Student: This target shows a binder a strip of greasy side chains along the edge of a sheet, with polar backbone exposed beside it and charged residues near one end. A binder has to cover the grease, satisfy the backbone and avoid clashing charges, all at once. The target is a fimbrial protein from Pantoea, possibly a single domain of it, with this sequence: MELARPEEPGGVLTFIPDKTDGTQGEIAGQGNNVVPYRIDGAEWKDSRWVAKNTAPMMLILNPGQQKLKPGTYSGTLNVKLDIP
The binder is a nanobody, and the starting design is: QVQLVESGGGLVQAGASLRLSCAASGSYSSNGDSINGWYRQAPGKQRELVAAIGNIDDYTNYADSVKGRFTISRDRAKNMVYLQMNSLKPEDTAVYYCNFLDFSGGILTFSWGQGTQVTVSS

Folding the sequences together gives this model.
């Protein structure tokens, strides 16, 4: 999955998940189910992803072996851009 | 809320082609960064990304195992997403799931369909 990339080189993007198990972001499912996800192209540290704003990145869902019901799932992912 | 219905799966011989379709209906969120994708899951395996296509610049991403054989595309007027699968191999056998992901205003939303079975015999 593609994330928006800012036009300004030299910036740093930080993606801060609202929910995490300490290794990946999590989107709440129905009941107690969660859907983990990661951002390929970004470095995970301190419960967040960090990348250069020009880096190609892809958000990848990692449901594992779970059977997920069809339907819509949502969560919060905060994004900050720091330009030196 | 977006509803997704996959179709086009079936049983084919190795080397054959199939085209999967995903019909999207319902209301979408506003004009965020969005991606359509196909994932697949074989029995006892993890669900894995196969292909994705972005909304803004039609950027595509493919799993290494399908590059050169599969092509994702869409028809925005019909709200359809397609996966053209050529040169199919037995290891492509799986349930294929259409996915819609939207990221707007800090809200990450995704939807899955019920899947369509693809079986490739040797």
């Amino acid at each position: 999955m593609e994330l928006a990339r800012p036009e300004e080189p030299g910036g740093v993007l930080t993606f801060i998940p609202d929910k995490t198990d300490g290794t990946q972001g999590e989107i709440a499912g129905q009941g107690n189910n969660v859907v983990p996800y990661r951002i390929d192209g970004a470095e995970w540290k301190d419960s967040r992803w960090v990348a250069k704003n020009t880096a190609p990145m892809m958000l990848i869902l990692n449901p594992g072996q779970q059977k997920l019901k069809p339907g819509t799932y949502s969560g919060t992912l905060n994004v900050k851009l720091d330009i030196p | 809320q977006v509803q997704l219905v996959e179709s086009g799966g079936g049983l084919v011989q190795a080397g054959a082609s199939l085209r999967l379709s995903c019909a999207a209906s319902g209301s979408y969120s506003s004009n965020g960064d969005s991606i359509n994708g196909w994932y697949r899951q074989a029995p006892g395996k993890q669900r894995e990304l196969v292909a994705a296509i972005g909304n803004i610049d039609d950027y595509t991403n493919y799993a290494d195992s399908v590059k050169g054989r599969f092509t994702i595309s869409r028809d925005r007027a019909k709200n359809m997403v397609y996966l053209q699968m050529n040169s199919l191999k037995p290891e492509d056998t799986a349930v294929y799931y259409c996915n819609f992901l939207d990221f707007s205003g800090g809200i990450l939303t995704f939807s899955w369909g019920q899947g369509t079975q693809v079986t490739v015999s040797s």

Tutor: Structures and verdicts here are all computed; nobody has measured whether any of these designs binds. In the starting model, the binder's CDR3 lies along the target strand from Gly71 to Leu77. Binder residues 106, 108, 110 and 112 pair with it backbone to backbone, while Leu108 and Phe110 cover target grease. CDR1 and CDR2 sit nearer the target's N-terminus, around Glu2 and Arg5.

Student: Take Tyr59→Arg/Gly106→Leu/Phe110→Gln, one mutation in CDR2 and two in CDR3. In the model, does this variant tighten or loosen the complex?

Tutor: It loosens the complex, a plain predicted loss, so the starting design remains the current lead. Tyr59 had packed on the target's Glu2 and Met58, Gly106 had paired with Leu77, and Phe110 had covered Ile27, Val35, Leu61 and Tyr73. The variant gives no trustworthy placement, so its new contacts can't be read. Polar Gln110 probably suits that greasy patch poorly, but three mutations came together and none can be singled out.

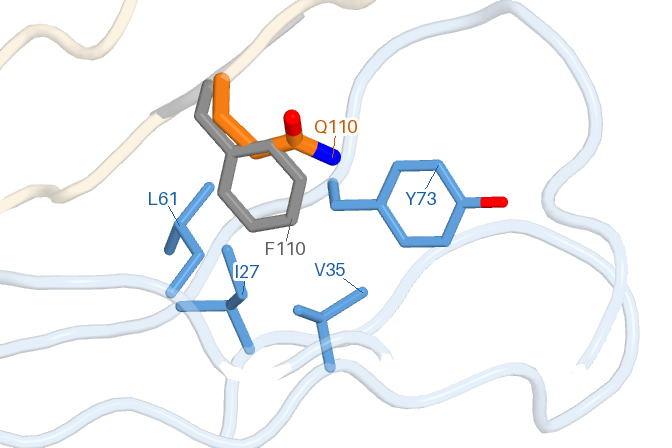
Phe110→Gln near the target's Ile27, Val35, Leu61 and Tyr73, with the old side chain in gray, the new one in orange and the target in blue. In every panel, a dashed line is a polar contact in that particular model; only those that persist from model to model count as bonds in the text.

Student: Now a single mutation in the middle of CDR3, Leu108→Tyr. If adopted, would it be worth keeping?

Tutor: No, predicted binding declines with it, and by a wide margin. Leu108 packs on the target's Ile27, Tyr37 and Leu59 while its backbone pairs with Gly75. With tyrosine, the model finds no dependable arrangement. A likely reason is that tyrosine is larger and brings a polar hydroxyl to a place where leucine was compact and wholly greasy.

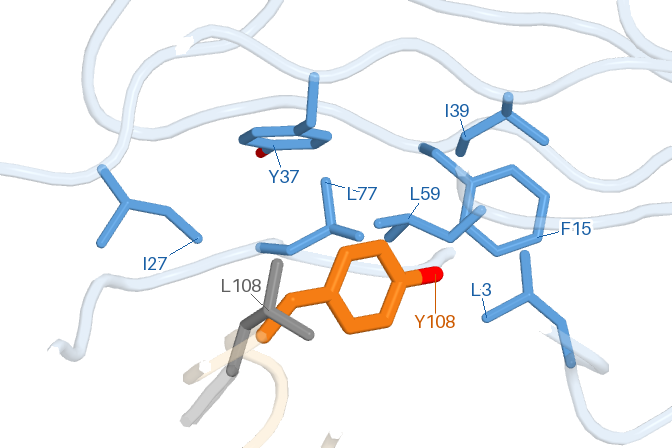
Leu108→Tyr, laid onto the earlier design's pose, with the target's Leu3, Phe15, Ile27, Tyr37, Ile39, Leu59 and Leu77.

Student: Compare the Ile35→Val/Leu108→Asn/Phe110→Tyr variant with the current lead. Which binds the target more tightly?

Tutor: The current lead does, by a large predicted margin. Ile35, in CDR1, packed on the target's Met1, and Leu108 and Phe110 supplied the greasy cover in CDR3. None of the three replacements can be placed with confidence. Asparagine is polar, so it probably makes a poor substitute for leucine against Ile27 and Leu59, though the trio doesn't show how the loss divides.

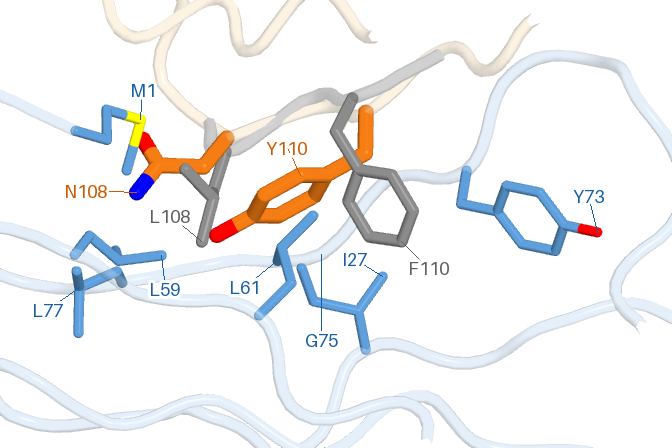
Leu108→Asn and Phe110→Tyr, laid onto the earlier design's pose, near the target's Met1, Ile27, Leu59, Leu61, Tyr73, Gly75 and Leu77.

Student: Then Phe110→Tyr by itself. Is complex formation favoured or disfavoured?

Tutor: Strongly disfavoured, in the prediction. This one isolates position 110. Phenylalanine packs on the target's Ile27, Val35, Leu61 and Tyr73, and its backbone pairs with Tyr73; the tyrosine version has no pose worth trusting. The two side chains differ only by a hydroxyl, so the likely inference is that a polar group is unwelcome against this patch.

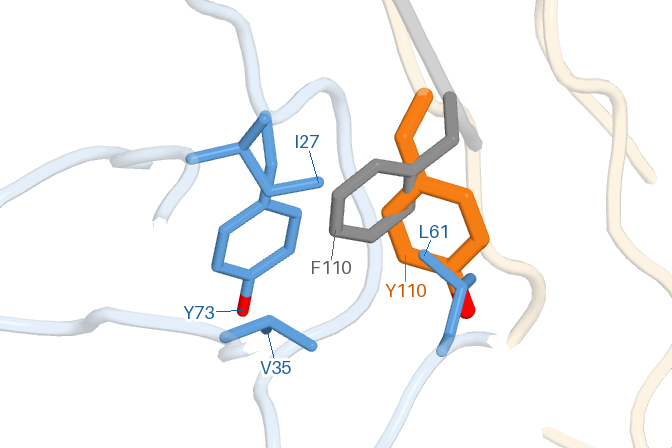
Phe110→Tyr beside the target's Ile27, Val35, Leu61 and Tyr73.

Student: What's the binding outcome of Tyr59→Arg/Leu108→Arg/Phe110→Leu?

Tutor: A large predicted reduction, and the starting design still leads. Tyr59 had packed on Glu2 and Met58, and Leu108 and Phe110 had covered the greasy strip. Once more, no reliable contacts emerge for the new side chains. Arg108 would bring a positive charge to the neighbourhood of Ile27 and Leu59, a plausible source of trouble. Leu110 stays greasy, but this variant can't tell us how it would do alone.

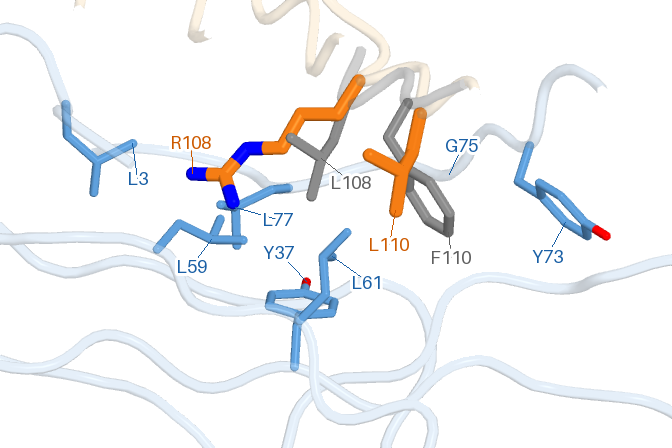
Leu108→Arg and Phe110→Leu, laid onto the earlier design's pose, with the target's Leu3, Tyr37, Leu59, Leu61, Tyr73, Gly75 and Leu77.

Student: Next, Ile35→Trp/Phe103→Ser/Leu108→Tyr, with one mutation in CDR1 and two in CDR3. Does it tighten or loosen the modelled complex?

Tutor: It loosens it severely. Phe103 had packed on the target's Leu77 and Val79, Ile35 on Met1, and Leu108 on Ile27, Tyr37 and Leu59. The model can't settle where the replacements go. Leu108→Tyr was already heavily unfavourable alone, so it may account for much of this. Small, polar Ser103 also offers less grease to Leu77 and Val79, but its share is unknown.

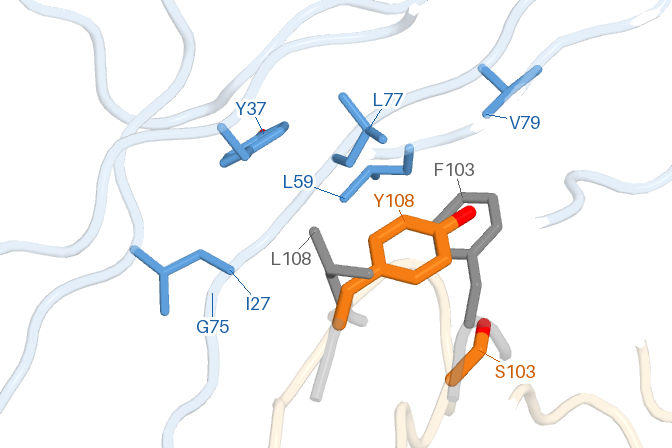
Phe103→Ser and Leu108→Tyr, laid onto the earlier design's pose, near the target's Ile27, Tyr37, Leu59, Gly75, Leu77 and Val79.

Student: Would Asp33→Tyr/Leu101→Val/Phe110→Val be worth keeping? The first is in CDR1, the others in CDR3.

Tutor: Yes, predicted binding improves with it, and this variant becomes the current lead. Asp33 held the backbone of the target's Ala4 but sat close to Glu2, another negative charge. Tyr33 packs on Glu2 and Leu3, and its side chain bonds to the backbone of Leu59. Val110 keeps the backbone pairing with Tyr73 and still covers Ile27 and Leu61, while Val101 makes only slight contact with Leu59 and Leu61. Asp57 loses its salt bridge with Arg5. Removing the like charge at 33 probably helps, but the three mutations aren't separated.

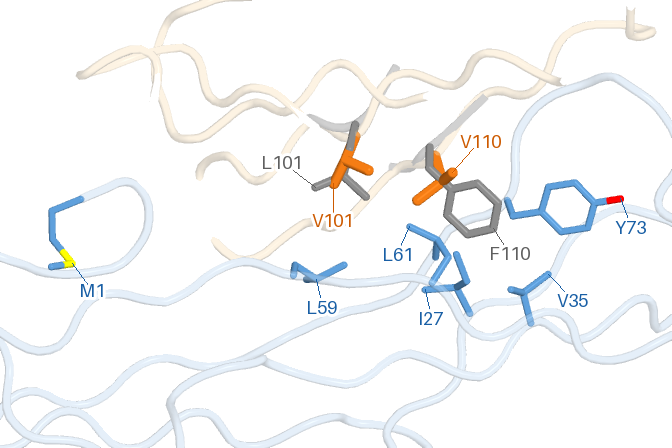
Leu101→Val and Phe110→Val near the target's Met1, Ile27, Val35, Leu59, Leu61 and Tyr73.

Student: From that lead, compare the Phe103→Leu variant with its parent. Which binds more tightly?

Tutor: The Phe103→Leu variant, by a plain predicted margin, so it takes over as the current lead. Both side chains pack on the target's Leu77 and Val79, so the direct contacts don't explain the gain. Elsewhere, Gln1 gains a hydrogen bond to Thr72, Tyr33 reaches Arg5 and Leu108 adds Leu77. Leucine's smaller size may allow a better overall fit, but that is a guess.

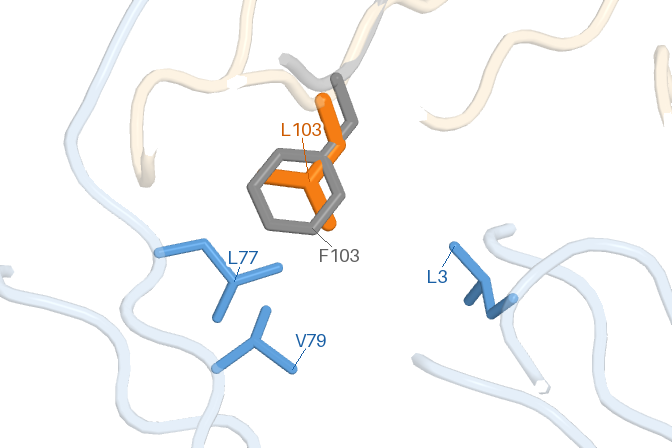
Phe103→Leu beside the target's Leu3, Leu77 and Val79.

Student: Asn61→Gln/Gly106→Glu/Val110→Glu puts one mutation in CDR2 and two acids in CDR3. Is complex formation favoured or disfavoured?

Tutor: Strongly disfavoured, by prediction. Asn61 packed on the target's Met58, Gly106 paired with Leu77, and Val110 covered Ile27 and Leu61. None of the new side chains has a position we can rely on. A negative charge at 110 probably sits badly against that greasy pair, though the other two mutations may contribute.

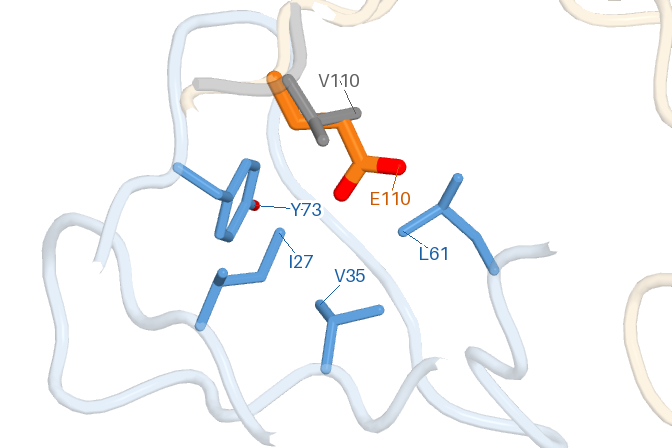
Val110→Glu, laid onto the earlier design's pose, with the target's Ile27, Val35, Leu61 and Tyr73.

Student: What's the binding outcome of Tyr33→Asn/Gly54→Glu/Thr109→Lys, which touches CDR1, CDR2 and CDR3?

Tutor: A reduction, plain rather than large in the prediction. Tyr33 had packed on the target's Leu3 and Arg5 and hydrogen-bonded to Arg5. Asn33 instead packs on Glu2 and bonds to its backbone. Glu54 now packs on Met58, and Lys109 keeps the light contacts that threonine had with Thr72, Tyr73 and Ser74. Contacts from Asp57 and Tyr59 to Glu2 disappear, as does Leu103's packing on Leu77. Asparagine's smaller, polar side chain probably covers less than tyrosine, but the blame can't be divided.

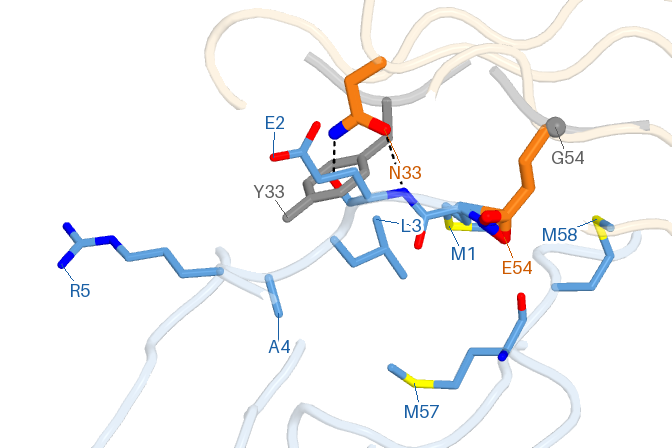
Tyr33→Asn and Gly54→Glu near the target's Met1, Glu2, Leu3, Ala4, Arg5, Met57 and Met58.

Student: A small change in CDR2 next, Ala52→Val. Does it tighten or loosen the modelled complex?

Tutor: It loosens it, plainly. Both alanine and valine pack on the target's Met58, so position 52 itself looks unchanged. What goes missing is nearby: Ile56 no longer packs on Glu2, and Asp57's backbone drops its hydrogen bond to Glu2. Valine's extra bulk may disturb the loop, which is only an inference.

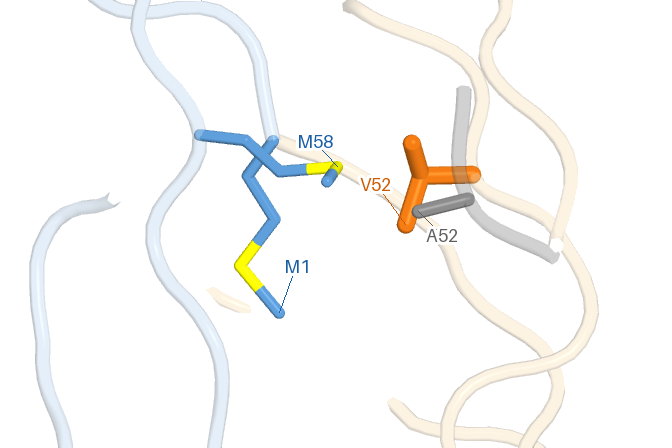
Ala52→Val with the target's Met1 and Met58.

Student: If Tyr33→Glu/Asp57→Asn/Leu103→Val were adopted, would it be worth keeping?

Tutor: No, predicted binding declines sharply. Glu33 packs on the target's Glu2 and Leu3, but places a negative charge near Glu2's own. Asn57 keeps the backbone hydrogen bond to Glu2. Val103 has no lasting contact with the target, whereas Leu103 packed on Leu77 and Val79. The renewed like charge and the lost greasy contact are both plausible causes, and the variant doesn't separate them.

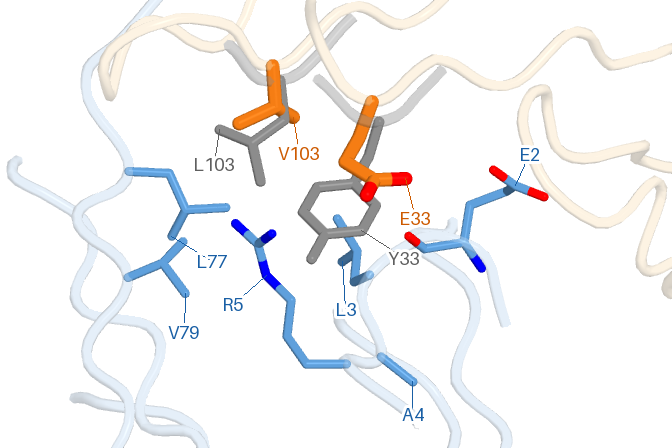
Tyr33→Glu and Leu103→Val near the target's Glu2, Leu3, Ala4, Arg5, Leu77 and Val79.

Student: Compare Val110→Asn, alone, with the current lead. Which binds more tightly?

Tutor: The current lead, by a large predicted margin. Val110 packs on the target's Ile27 and Leu61 and pairs with Tyr73 through its backbone. With asparagine, the computed pose is too uncertain to interpret. The likely reason is polarity: asparagine is close to valine in size but offers an amide where the target offers grease.

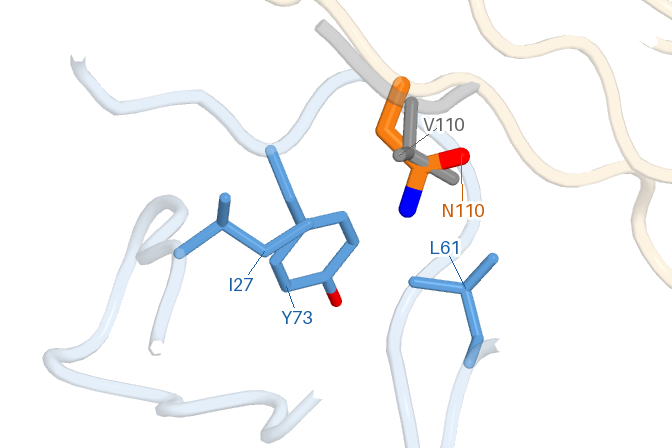
Val110→Asn, laid onto the earlier design's pose, beside the target's Ile27, Leu61 and Tyr73.

Student: And Asn99→Lys, at the start of CDR3? Favoured or disfavoured?

Tutor: Strongly disfavoured in the model. That is striking, because Asn99 only grazes the target's Leu61, so the old contacts don't account for so large a loss. No trustworthy position emerges for Lys99 either. A longer, positively charged side chain beside a leucine may be unwelcome, but the inference is tentative.

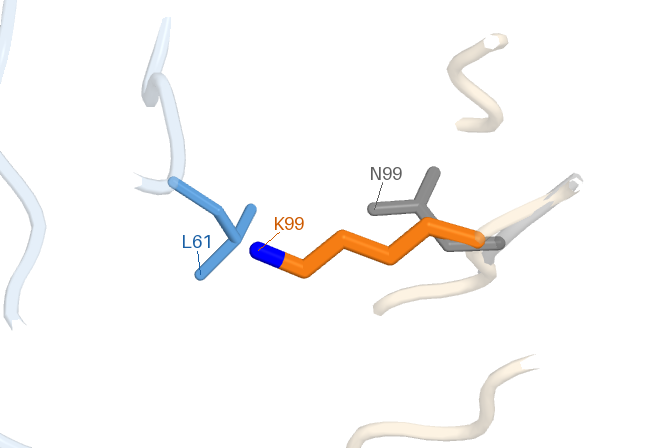
Asn99→Lys, laid onto the earlier design's pose, near the target's Leu61.

Student: What's the binding outcome of Thr109→Phe, between the two greasy CDR3 positions?

Tutor: A plain predicted reduction. Thr109 lightly touches the target's Thr72, Tyr73 and Ser74; Phe109 packs on Ser74. So a new contact appears, yet the variant ranks lower. The contacts of Ile56 and Asp57 with Glu2 are lost as well. A large greasy ring probably gains little from a small polar serine.

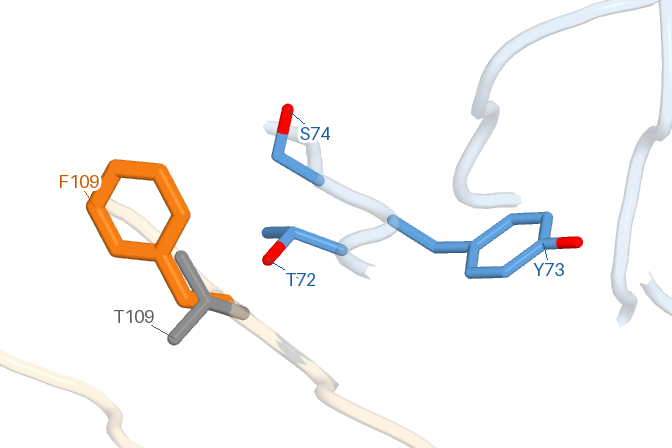
Thr109→Phe beside the target's Thr72, Tyr73 and Ser74.

Student: Gly106→Arg is also in CDR3. Does it tighten or loosen the complex?

Tutor: Neither; the prediction is about level, and the current lead stays in place. Arg106 keeps the backbone pairing with the target's Leu77 and adds packing on Asn78. Meanwhile, Ile56 and Asp57 lose the same Glu2 contacts that vanished with Ala52→Val and Thr109→Phe. Perhaps gain and loss offset each other here. It also warns us that those losses alone may not explain the two poorer results.

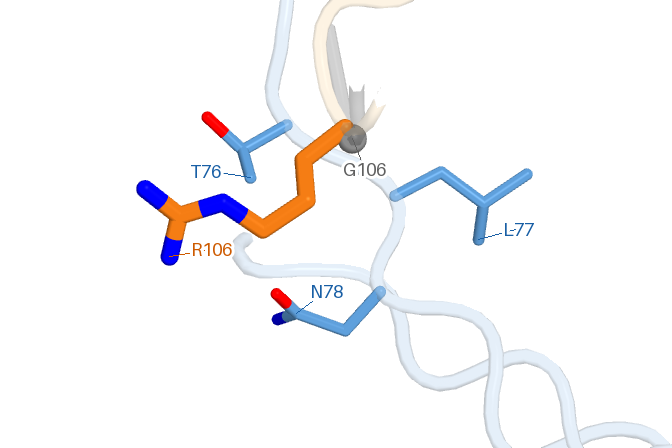
Gly106→Arg near the target's Thr76, Leu77 and Asn78.

Student: Would Asn55→His/Asp58→Lys/Gly106→Ser be worth keeping, with two mutations in CDR2 and one in CDR3?

Tutor: No, predicted binding plainly declines. Ser106 retains the pairing with the target's Leu77 and packs on Asn78. His55 touches Glu2 as lightly as asparagine did, while Lys58 loses the slight contact Asp58 had there. Further off, Tyr33 loses Leu3, Asp57 its backbone bond to Glu2, and Tyr59 its packing on Met58. These losses fit a weaker complex, but don't reveal which mutation causes them.

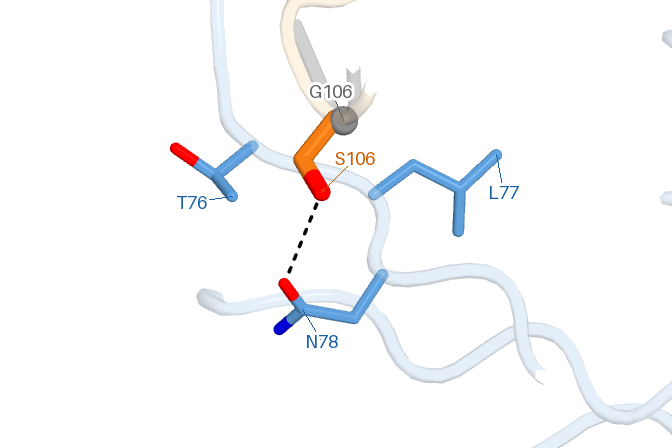
Gly106→Ser with the target's Thr76, Leu77 and Asn78.

Student: Compare the Asp102→Leu variant with the current lead. Which binds more tightly?

Tutor: The Asp102→Leu variant, by a plain predicted margin, and it becomes the current lead. Neither side chain has a steady contact with the target, so the interface doesn't explain the gain. An effect on the loop itself is possible, but nothing here shows it.

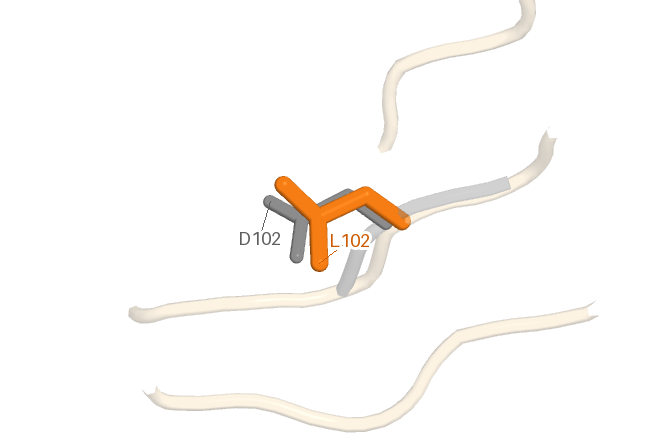
Asp102→Leu in CDR3, with no target residue close enough to be drawn.

Student: From there, Tyr33→Trp/Tyr59→Phe/Gly106→Ala changes CDR1, CDR2 and CDR3. Is complex formation favoured or disfavoured?

Tutor: Favoured, a plain predicted gain, so this variant is carried forward. Tyr33 had packed on the target's Met1 and Leu3; Trp33 packs on Phe15, Ile39, Met57, Met58 and Leu59. Phe59 gives up its contacts with Glu2 but keeps Pro56, Met57 and Met58. Ala106 keeps the pairing with Leu77 and adds Asn78. Tryptophan's large aromatic surface probably helps cover the greasy cluster, though the three mutations share the credit.

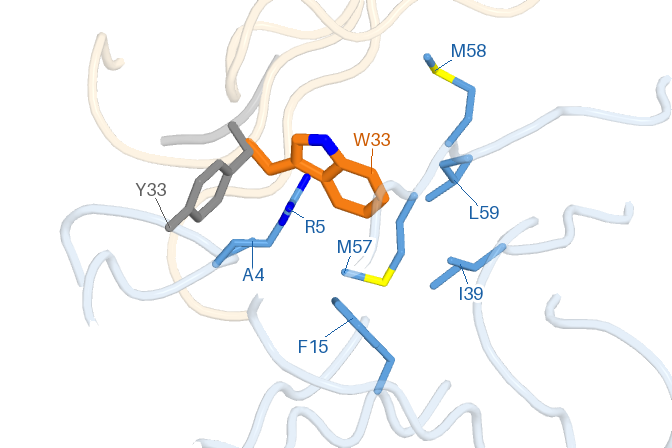
Tyr33→Trp near the target's Ala4, Arg5, Phe15, Ile39, Met57, Met58 and Leu59.

Student: So which design leads overall?

Tutor: That last variant, predicted to be far better than the start, with a confidently modelled interface. Its sequence is: QVQLVESGGGLVQAGASLRLSCAASGSYSSNGWSINGWYRQAPGKQRELVAAIGNIDDFTNYADSVKGRFTISRDRAKNMVYLQMNSLKPEDTAVYYCNFVLLSGAILTVSWGQGTQVTVSS

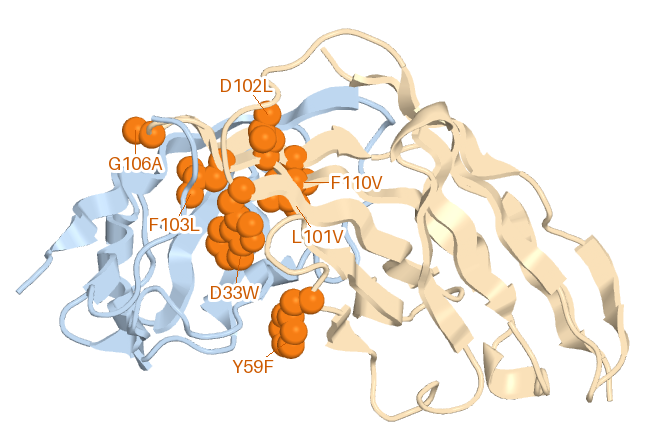
The whole final complex, with the target in pale blue, the binder in pale orange and the side chains that differ from the start as orange spheres.

Student: What does this target want from a binder, then?

Tutor: The predictions favor a greasy CDR3 strand paired with the target's Gly71–Leu77 stretch. Keep leucine at 108, against Ile27, Tyr37 and Leu59: tyrosine fails there alone, and asparagine and arginine appear only in losing combinations. At 110, choose a greasy side chain without polar groups. Valine serves in the final design, while tyrosine and asparagine each lose heavily alone. Leucine there remains unresolved, having been tried only alongside other mutations.

Student: And around those two?

Tutor: At 103, leucine is favored over phenylalanine for meeting Leu77 and Val79; serine and valine appear only in losing groups. Position 106 needs its backbone pairing more than a particular side chain: alanine sits in the final design, and arginine is neutral alone. Keep threonine at 109 rather than phenylalanine, and avoid lysine at 99. Leucine at 102 helps for reasons the contacts don't show.

Student: What about CDR1 and CDR2?

Tutor: At 33, a broad aromatic looks best, ideally tryptophan over Phe15, Met58 and Leu59. Avoid an acid there, near Glu2, though that evidence comes from combinations. An aromatic at 59 suits Pro56, Met57 and Met58; arginine appears there only in losing groups. Keep alanine at 52, since valine loses alone. Above all, match grease with grease, preserve the backbone pairing, and don't assume that an extra contact means a better predicted binder.